The target is a TfoX C-terminal domain-containing protein from the Bacteroidota/Chlorobiota group.

Target sequence: MSKKKIKNTALQKIKNLGPVSTIWLNSIDVHTIDDIKKLGPIVIYHMLKAHGYNVNILMVYALQGAIMDCHWNEIPDKLKKEFQKEIKNNSMKFI

Starting antibody Fv, numbered sequentially along each chain: VH: EVQLEQSGAELMKPGASVKISCKATGYSIYDHPMEWIKQRPGHSLEWIGEILQNLGNIYYNEKVKGKVTFTADASSNTAYMQLSSLTSEDSAVYYCARLSHAPAYWGQGTTLTVSS VL: DIELTQSPATLSVTPGDSVSLSCRASQSVITLLHWYQQKSHESPRLLIKYTSILESGIPSRFSGSGSGTDFTLSINSVETEDFGVYFCQQSFSRPVTFGGGTKLDIK

A model of the two together, with the target as the first chain:
Amino acid sequence: MSKKKIKNTALQKIKNLGPVSTIWLNSIDVHTIDDIKKLGPIVIYHMLKAHGYNVNILMVYALQGAIMDCHWNEIPDKLKKEFQKEIKNNSMKFI
Amino acid sequence: EVQLEQSGAELMKPGASVKISCKATGYSIYDHPMEWIKQRPGHSLEWIGEILQNLGNIYYNEKVKGKVTFTADASSNTAYMQLSSLTSEDSAVYYCARLSHAPAYWGQGTTLTVSS
Amino acid sequence: DIELTQSPATLSVTPGDSVSLSCRASQSVITLLHWYQQKSHESPRLLIKYTSILESGIPSRFSGSGSGTDFTLSINSVETEDFGVYFCQQSFSRPVTFGGGTKLDIK
């Protein structure tokens, strides 16, 4: 009431992030591009997976593209391969 | 400001059922996962599961299979956890918590005592 | 399930001492490891999220470090209000799990 803010729409104006991905990110308290930069695409991917969101490697590319201010298709192929390796390695576990 | 207010302490007999409420203010429970956590005296915290109404998802820890049911009422902004077939092992403090990945908002706890 | 092992179980110190509490995970949780303080008859209080990010309102004498499987909560110059039980928690995979706790006692 004491002041108005432009807030919960910060992610809606960022490349690669639409209404659905914004809802998912807000539900895990990721609200700004600075939040995305602090956590990184890999950590956020695992956060979403842990809550049952149906995410795949394209979410990682979308988040990285948002950081780089480019379309997710324009992420360097070397970087895409590094992300693929990291997610594969993180999925190897024993219990 | 975000607050989670839980229903009061319960004294129950073995075999009964109980329903614990968690009323949220300062946000909509539809938008965030609600966690439920158990703590027996002198023990660590045990995650019971979560409900996320936005996706229609409910997840229970395998250890509580068949014991626990989560529901929520958007009109009253209240989440519920029902425990059935109570035993003395269900005696604990039960918390609701709003997820981020590390719950920063916790209810005050509801003490459940199951005694014959 | 990912098991979190905390050590020591109890730590007795004098105010002004600096301490480190350990949390070891049975498999990598990358950086999805968080620390809570719980005082008698109270709800847990989040201190550190994502290994090293200090929660708003938490004194800067608290810090966290580590990655993968080995994590540390450090308290520089313990104050009397810091006595209580400290838990680590992982959010990497379901089920969410907590460590057994470290009790910080006044000597």

All structures and effects on binding described here come from computation, and none has been measured.

What happens when VH Leu99 goes to Arg, VH Ser100 to Trp, VL Leu32 to Gly and VL Phe92 to Leu? VH Leu99 has no steady contact, VH Ser100 lies against target Ile28 and Asp29, and the two VL residues cover target Val43, His46, Met47 and Asn90. Predicted affinity decreases sharply, so the starting design remains the reference. The variant has no reliable pose, which leaves its contacts unknown. Tryptophan may crowd one patch while glycine uncovers another.

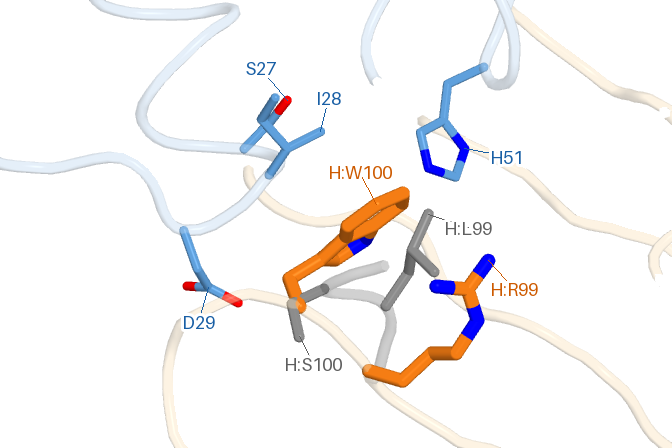
VH Ser100 to Trp and VH Leu99 to Arg on the earlier pose, near target Ser27, Ile28, Asp29 and His51, with old side chains gray, new ones orange and the target blue. These views use one predicted model apiece and draw its polar contacts as dashes; the description keeps to bonds found in a majority of the models.

How does the design respond to VH Glu50 to Tyr and VH Tyr59 to Leu? In CDR-H2, the glutamate hydrogen-bonds to target His51, and the tyrosine grazes His51 and Gly52. The pair is predicted to impair binding severely. VH Tyr50 only brushes target Gly52 and VH Leu59 has no lasting contact, so the hydrogen bond seems to go uncompensated.

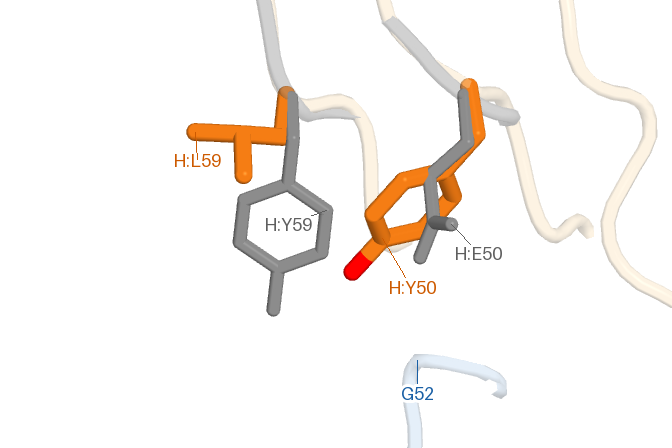
VH Glu50 to Tyr and VH Tyr59 to Leu near target Gly52, with the old binder laid onto the new pose.

What about VH Glu35 to Asp and VL Ser91 to Thr, at positions that skim target His51 and Ala50 respectively? Predicted affinity decreases. The shorter aspartate falls out of reach, and the threonine still skims Ala50. VL Arg94 gains target His51, but VL Ile30 loses Val43 and VL Leu32 loses Met47, suggesting that these small changes disturb nearby hydrophobic packing.

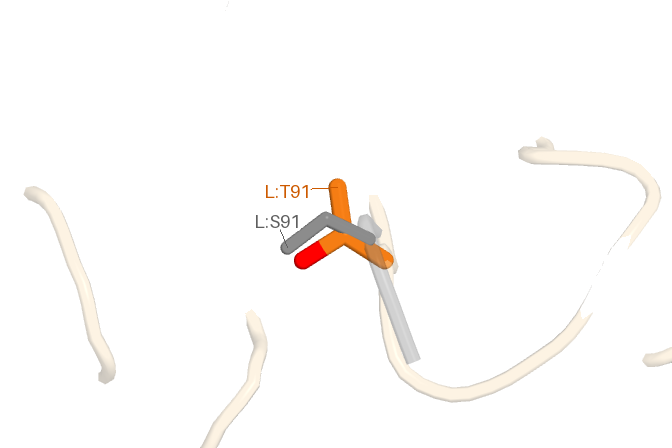
VL Ser91 to Thr, with no target residue near enough to draw.

In CDR-H1, what follows from VH Ser28 to Ala and VH Pro33 to Phe? The serine has no steady contact, while the proline rests on target Ser27. This step is predicted to improve binding and becomes the reference. VH Ala28 stays clear, but VH Phe33 spans target Ser27, His51 and Tyr53, and VH Leu52 and Leu55 gain Ser27 and Ile23 respectively. Aromatic packing probably outweighs the hydrogen bonds lost by VH His32 and Glu50, though the phenylalanine is not tested alone.

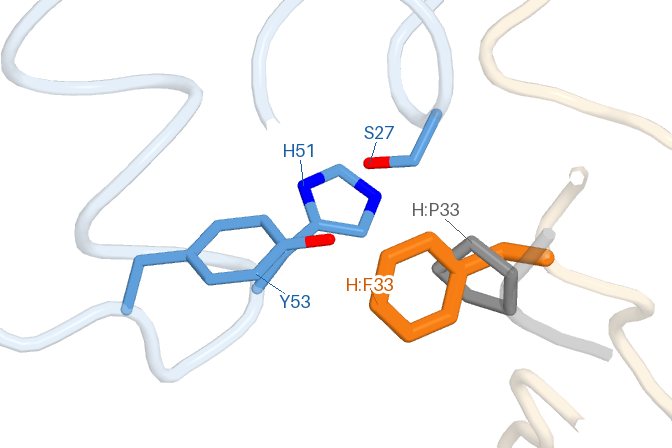
VH Pro33 to Phe beside target Ser27, His51 and Tyr53.

Where do VH Glu50 to Gln, VH Leu52 to Tyr, VH Asn57 to Asp and VH Ser100 to Val lead? The first and third lightly touch target Ala50, His51 and Tyr53, while the leucine meets Ser27 and the serine Ile28. Predicted affinity decreases steeply. The three CDR-H2 positions keep their partners, and VH Val100 loses Ile28. With VH His101 taking over that contact and VH Tyr30 gaining target Lys4, the contacts hardly explain so large a drop.

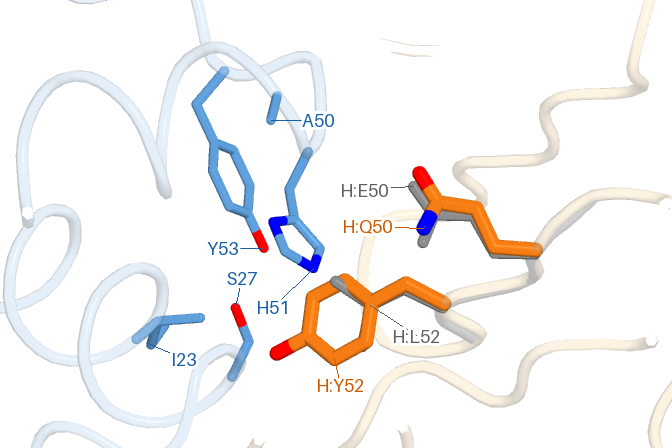
VH Leu52 to Tyr and VH Glu50 to Gln among target Ile23, Ser27, Ala50, His51 and Tyr53.

Suppose the changes are VH Phe33 to Val, VH Arg98 to Pro, VL Tyr50 to His and VL Phe92 to Tyr? VH Phe33 covers target Ser27, His51 and Tyr53, and VH Arg98 forms a salt bridge with Asp29. VL Tyr50 lies on target Leu39 and Met47, and VL Phe92 on His46 and Asn90. The set is predicted to impair binding greatly. The pose shifts, the salt bridge disappears, VH Val33 loses target Tyr53, VL His50 loses Met47, and VL Tyr92 trades Asn90 for Phe94. Losing both charge pairing and packing is the likely cost.

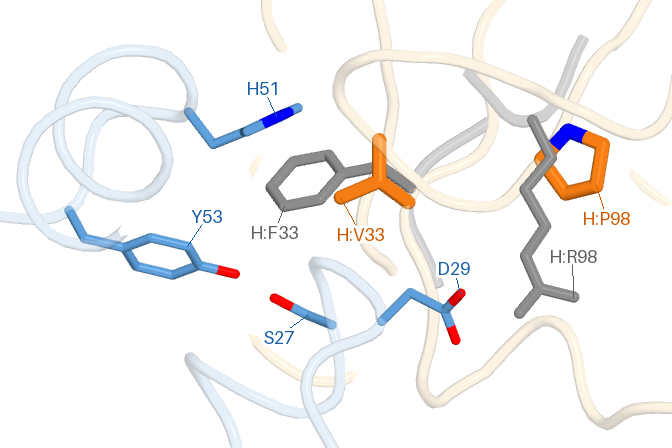
VH Phe33 to Val and VH Arg98 to Pro with target Ser27, Asp29, His51 and Tyr53.

What comes of VH Glu50 to Gly and VL Arg94 to Asn? The glutamate grazes target Ala50 and His51, while the arginine, in CDR-L3, lies against Ala50 and hydrogen-bonds to its backbone. A large decrease in predicted affinity follows. The glycine loses contact and the asparagine scarcely reaches Ala50, although VH Tyr59 gains target His51 and Gly52. Arginine's length may be needed to reach the backbone at this helix end.

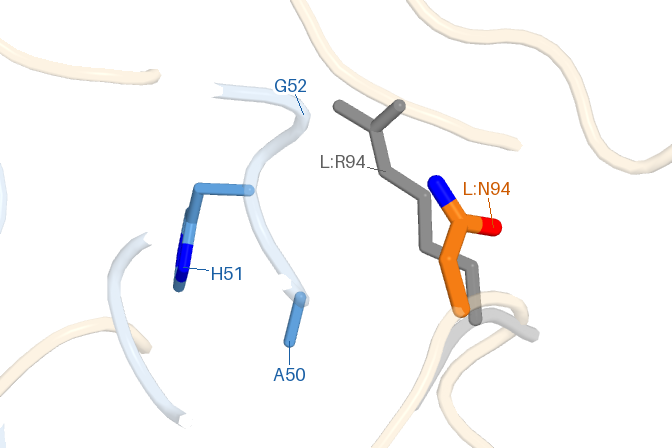
VL Arg94 to Asn near target Ala50, His51 and Gly52.

How do VH Glu35 to Met, VH Leu55 to Ile, VH Ser100 to Gly and VL Tyr50 to Phe fare? In order, the old residues brush target His51, cover Ile23 and Tyr53, meet Ile28, and rest on Leu39 and Met47. Predicted affinity is essentially unchanged, and the reference stays. VH Met35 still brushes target His51, VH Ile55 loses Ile23 and VH Gly100 loosens from Ile28, while VL Phe50 adds Val43. New hydrogen bonds from VH Glu50 and His101 may help balance the losses.

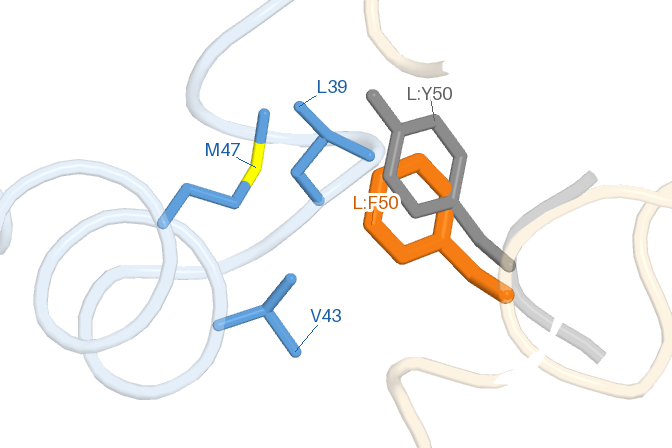
VL Tyr50 to Phe against target Leu39, Val43 and Met47.

What is the effect of VH Phe33 to Met and VL Phe92 to Asn? The VH ring sits on target Ser27, His51 and Tyr53, and the VL ring on His46 and Asn90. Together they are predicted to impair binding heavily. The methionine keeps target His51 and forms a backbone hydrogen bond with Ser27 but misses Tyr53, and the asparagine merely skims His46 and Ala50. Broad rings probably cover these surfaces better.

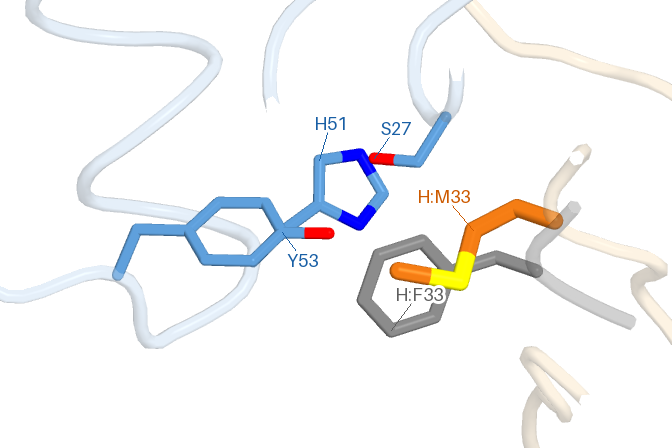
VH Phe33 to Met beside target Ser27, His51 and Tyr53.

And VH Leu52 to Asn with VL Ile30 to Leu, where the leucine contacts target Ser27 and the isoleucine His46 and Asn90? Predicted affinity decreases. VL Leu30 keeps both partners, whereas VH Asn52 hardly reaches Ser27. Weaker packing there is a plausible cause, despite a new hydrogen bond from VH Asn57 to the target His51 backbone.

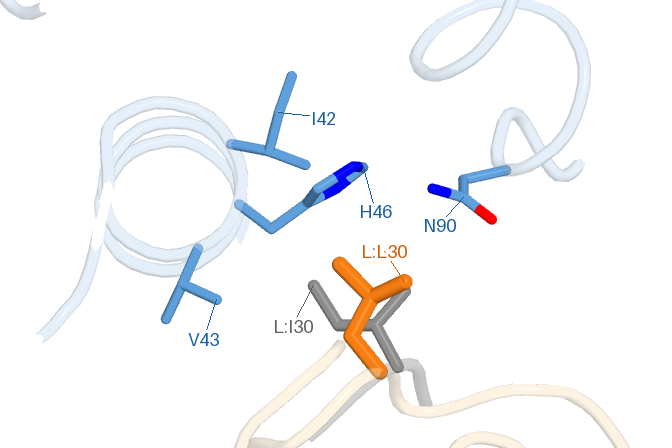
VL Ile30 to Leu near target Ile42, Val43, His46 and Asn90.

What do VL Leu32 to Ile and VL Arg94 to Thr bring? The leucine currently only grazes target Val43, His46 and Met47, and the arginine holds the Ala50 backbone. They are predicted to impair binding. The isoleucine settles onto Val43 and Met47, but the threonine lacks the hydrogen bond, and VL Ile30 loses target Asn90. Again, shortening the arginine looks costly.

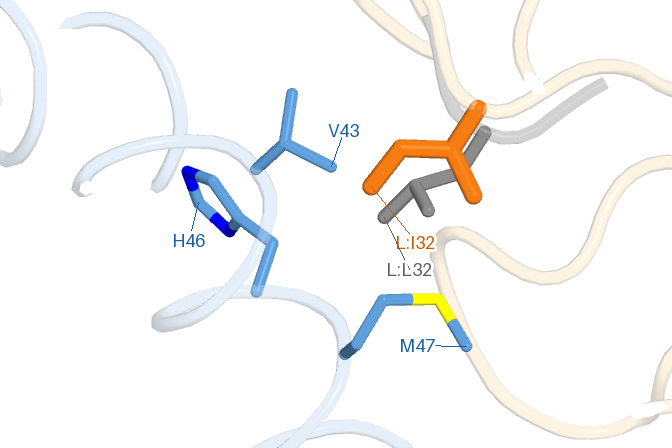
VL Leu32 to Ile against target Val43, His46 and Met47.

What happens with VH His32 to Tyr and VH Gly56 to Asp? The histidine now hydrogen-bonds to target Asp29, and the glycine has no regular partner. Predicted affinity increases, making this the reference. VH Tyr32 lies against target Asp29 and His31 and hydrogen-bonds to the latter, so its longer reach may suit this loop. VH Asp56 makes no steady contact but could act indirectly, since neighbouring VH Asn57 gains a hydrogen bond to the target His51 backbone.

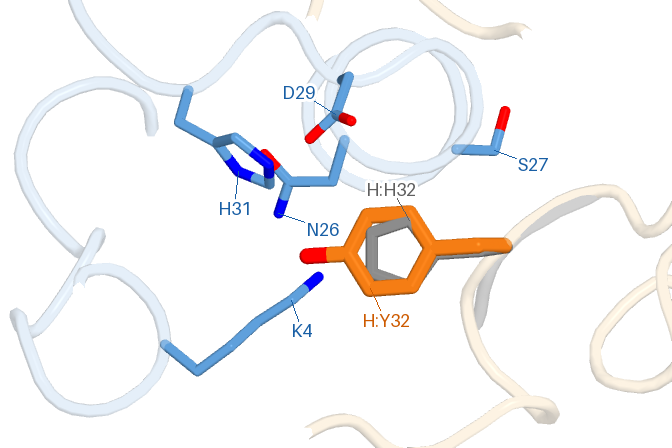
VH His32 to Tyr among target Lys4, Asn26, Ser27, Asp29 and His31.

In CDR-H3, how do VH His101 to Phe and VH Ala102 to Arg play out? The histidine contacts target Asp29 and Leu39, and the alanine brushes Asp29. Predicted affinity stays about level, so neither is kept. The phenylalanine meets target Asp35, Lys38 and Leu39, while the arginine rests on Asp29 and forms a salt bridge with Asp35. The cost of shedding water from charged groups may cancel these gains.

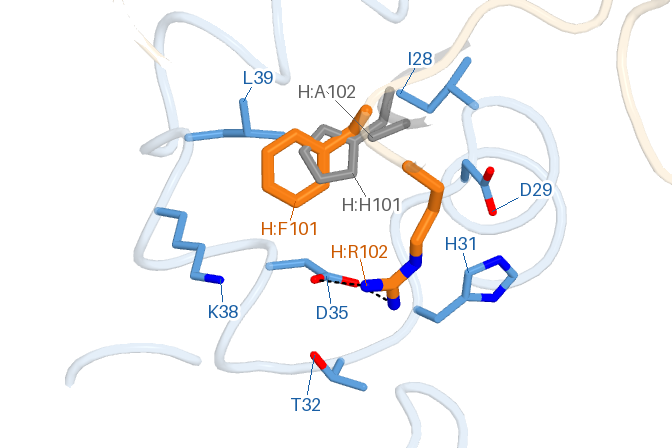
VH His101 to Phe and VH Ala102 to Arg near target Asp29, Asp35, Lys38 and Leu39.

What about VH Phe33 to Tyr and VH Ala102 to Gly? The ring now touches target Ser27, Ile28, His51 and Tyr53, and the alanine skims Asp29. This pair is predicted to impair binding. The tyrosine hydrogen-bonds to target Tyr53 and the glycine backbone to Asp29, but the ring loses Ile28 and VH Asn57 loses its bond to His51. The hydroxyl may displace a well-seated ring, or the glycine may loosen its loop.

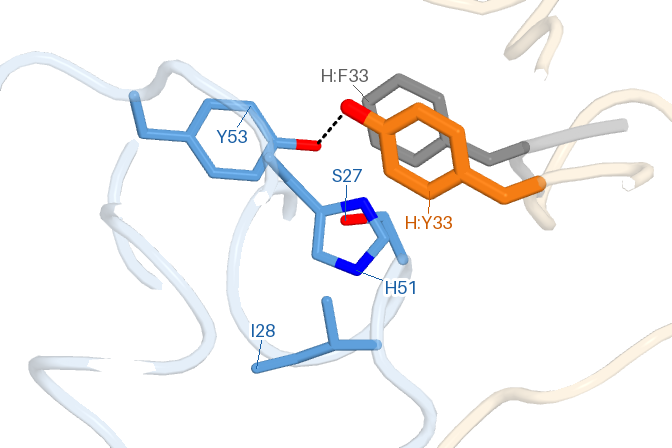
VH Phe33 to Tyr beside target Ser27, Ile28, His51 and Tyr53.

What results from VH Asn57 to Trp and VL Leu32 to Gln? The asparagine bonds to the target His51 backbone, and the leucine covers Val43, His46 and Met47. Predicted affinity decreases markedly. The tryptophan keeps the bond and adds Gly52, but the glutamine retains only His46. VL Ile30 also loses target Val43, and VL Arg94 loses His51. A polar amide probably suits the hydrophobic helix face poorly, and the bulky tryptophan may displace the arginine.

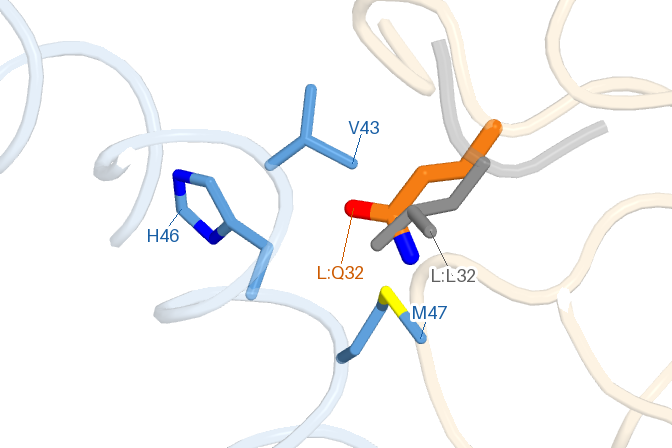
VL Leu32 to Gln against target Val43, His46 and Met47.

How does the design respond to VH Asn54 to Leu, VH His101 to Ala, VH Ala102 to Lys and VL Ile53 to Thr? The asparagine grazes target Ile23, the histidine contacts Asp29 and Leu39, the alanine brushes Asp29, and the isoleucine has no steady partner. The step is predicted to improve binding, and all four changes are kept. VH Leu54 packs against target Ile23 and the VH Ala101 backbone hydrogen-bonds to Asp29, while VH Lys102 and VL Thr53 make no lasting contact. The hydrophobic pairing and backbone bond plausibly outweigh the lost bond from VH Tyr32 to target His31.

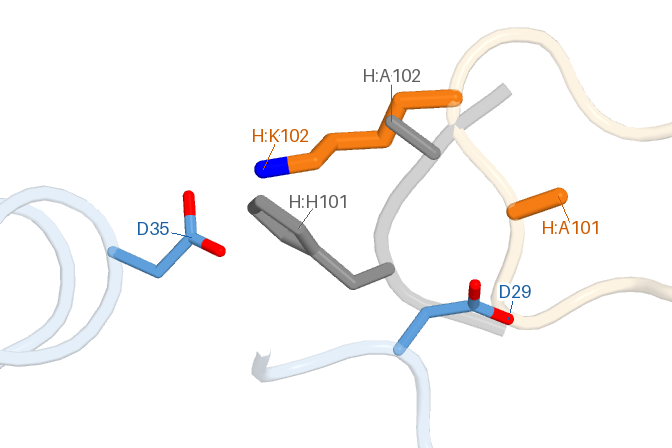
VH His101 to Ala and VH Ala102 to Lys near target Asp29 and Asp35, with the old binder laid onto the new pose.

This design is the best overall, with a confidently modelled interface and far higher predicted affinity than the start. It carries VH Ala28, Tyr32, Phe33, Leu54, Asp56, Ala101 and Lys102, plus VL Thr53.

Final sequence: VH: EVQLEQSGAELMKPGASVKISCKATGYAIYDYFMEWIKQRPGHSLEWIGEILQLLDNIYYNEKVKGKVTFTADASSNTAYMQLSSLTSEDSAVYYCARLSAKPAYWGQGTTLTVSS VL: DIELTQSPATLSVTPGDSVSLSCRASQSVITLLHWYQQKSHESPRLLIKYTSTLESGIPSRFSGSGSGTDFTLSINSVETEDFGVYFCQQSFSRPVTFGGGTKLDIK

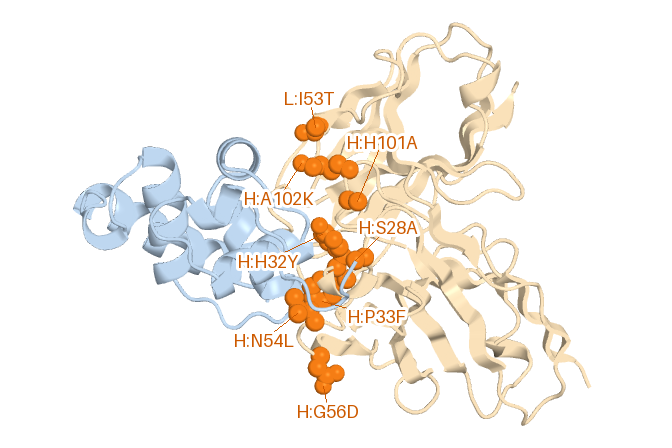
The final complex, with the target pale blue, the binder pale orange and side chains that differ from the start as orange spheres.

What, then, does this target want? Since changes always came in groups, single-position preferences are inferences. The predictions favor phenylalanine at VH 33, spanning target Ser27, Ile28, His51 and Tyr53, with tyrosine at VH 32 and leucines at VH 52, 54 and 55 around target Ile23, Ser27 and Tyr53. Target Asp29 is served by VH Arg98 and small residues at VH 100 and 101. The target helix bearing Val43, His46 and Met47 suits aliphatic side chains at VL 30 and 32 and aromatic rings at VL 50 and 92. At its end, VL Arg94 and VH Asn57 hydrogen-bond to the backbone.

The predictions argue against replacing VH Phe33 or Glu50, shortening VL Arg94, enlarging VH Ser100, or putting polar amides at VH 52, VL 32 or VL 92. They also suggest that an extra hydrogen bond or salt bridge does not always increase predicted affinity, particularly when it comes at the expense of packing.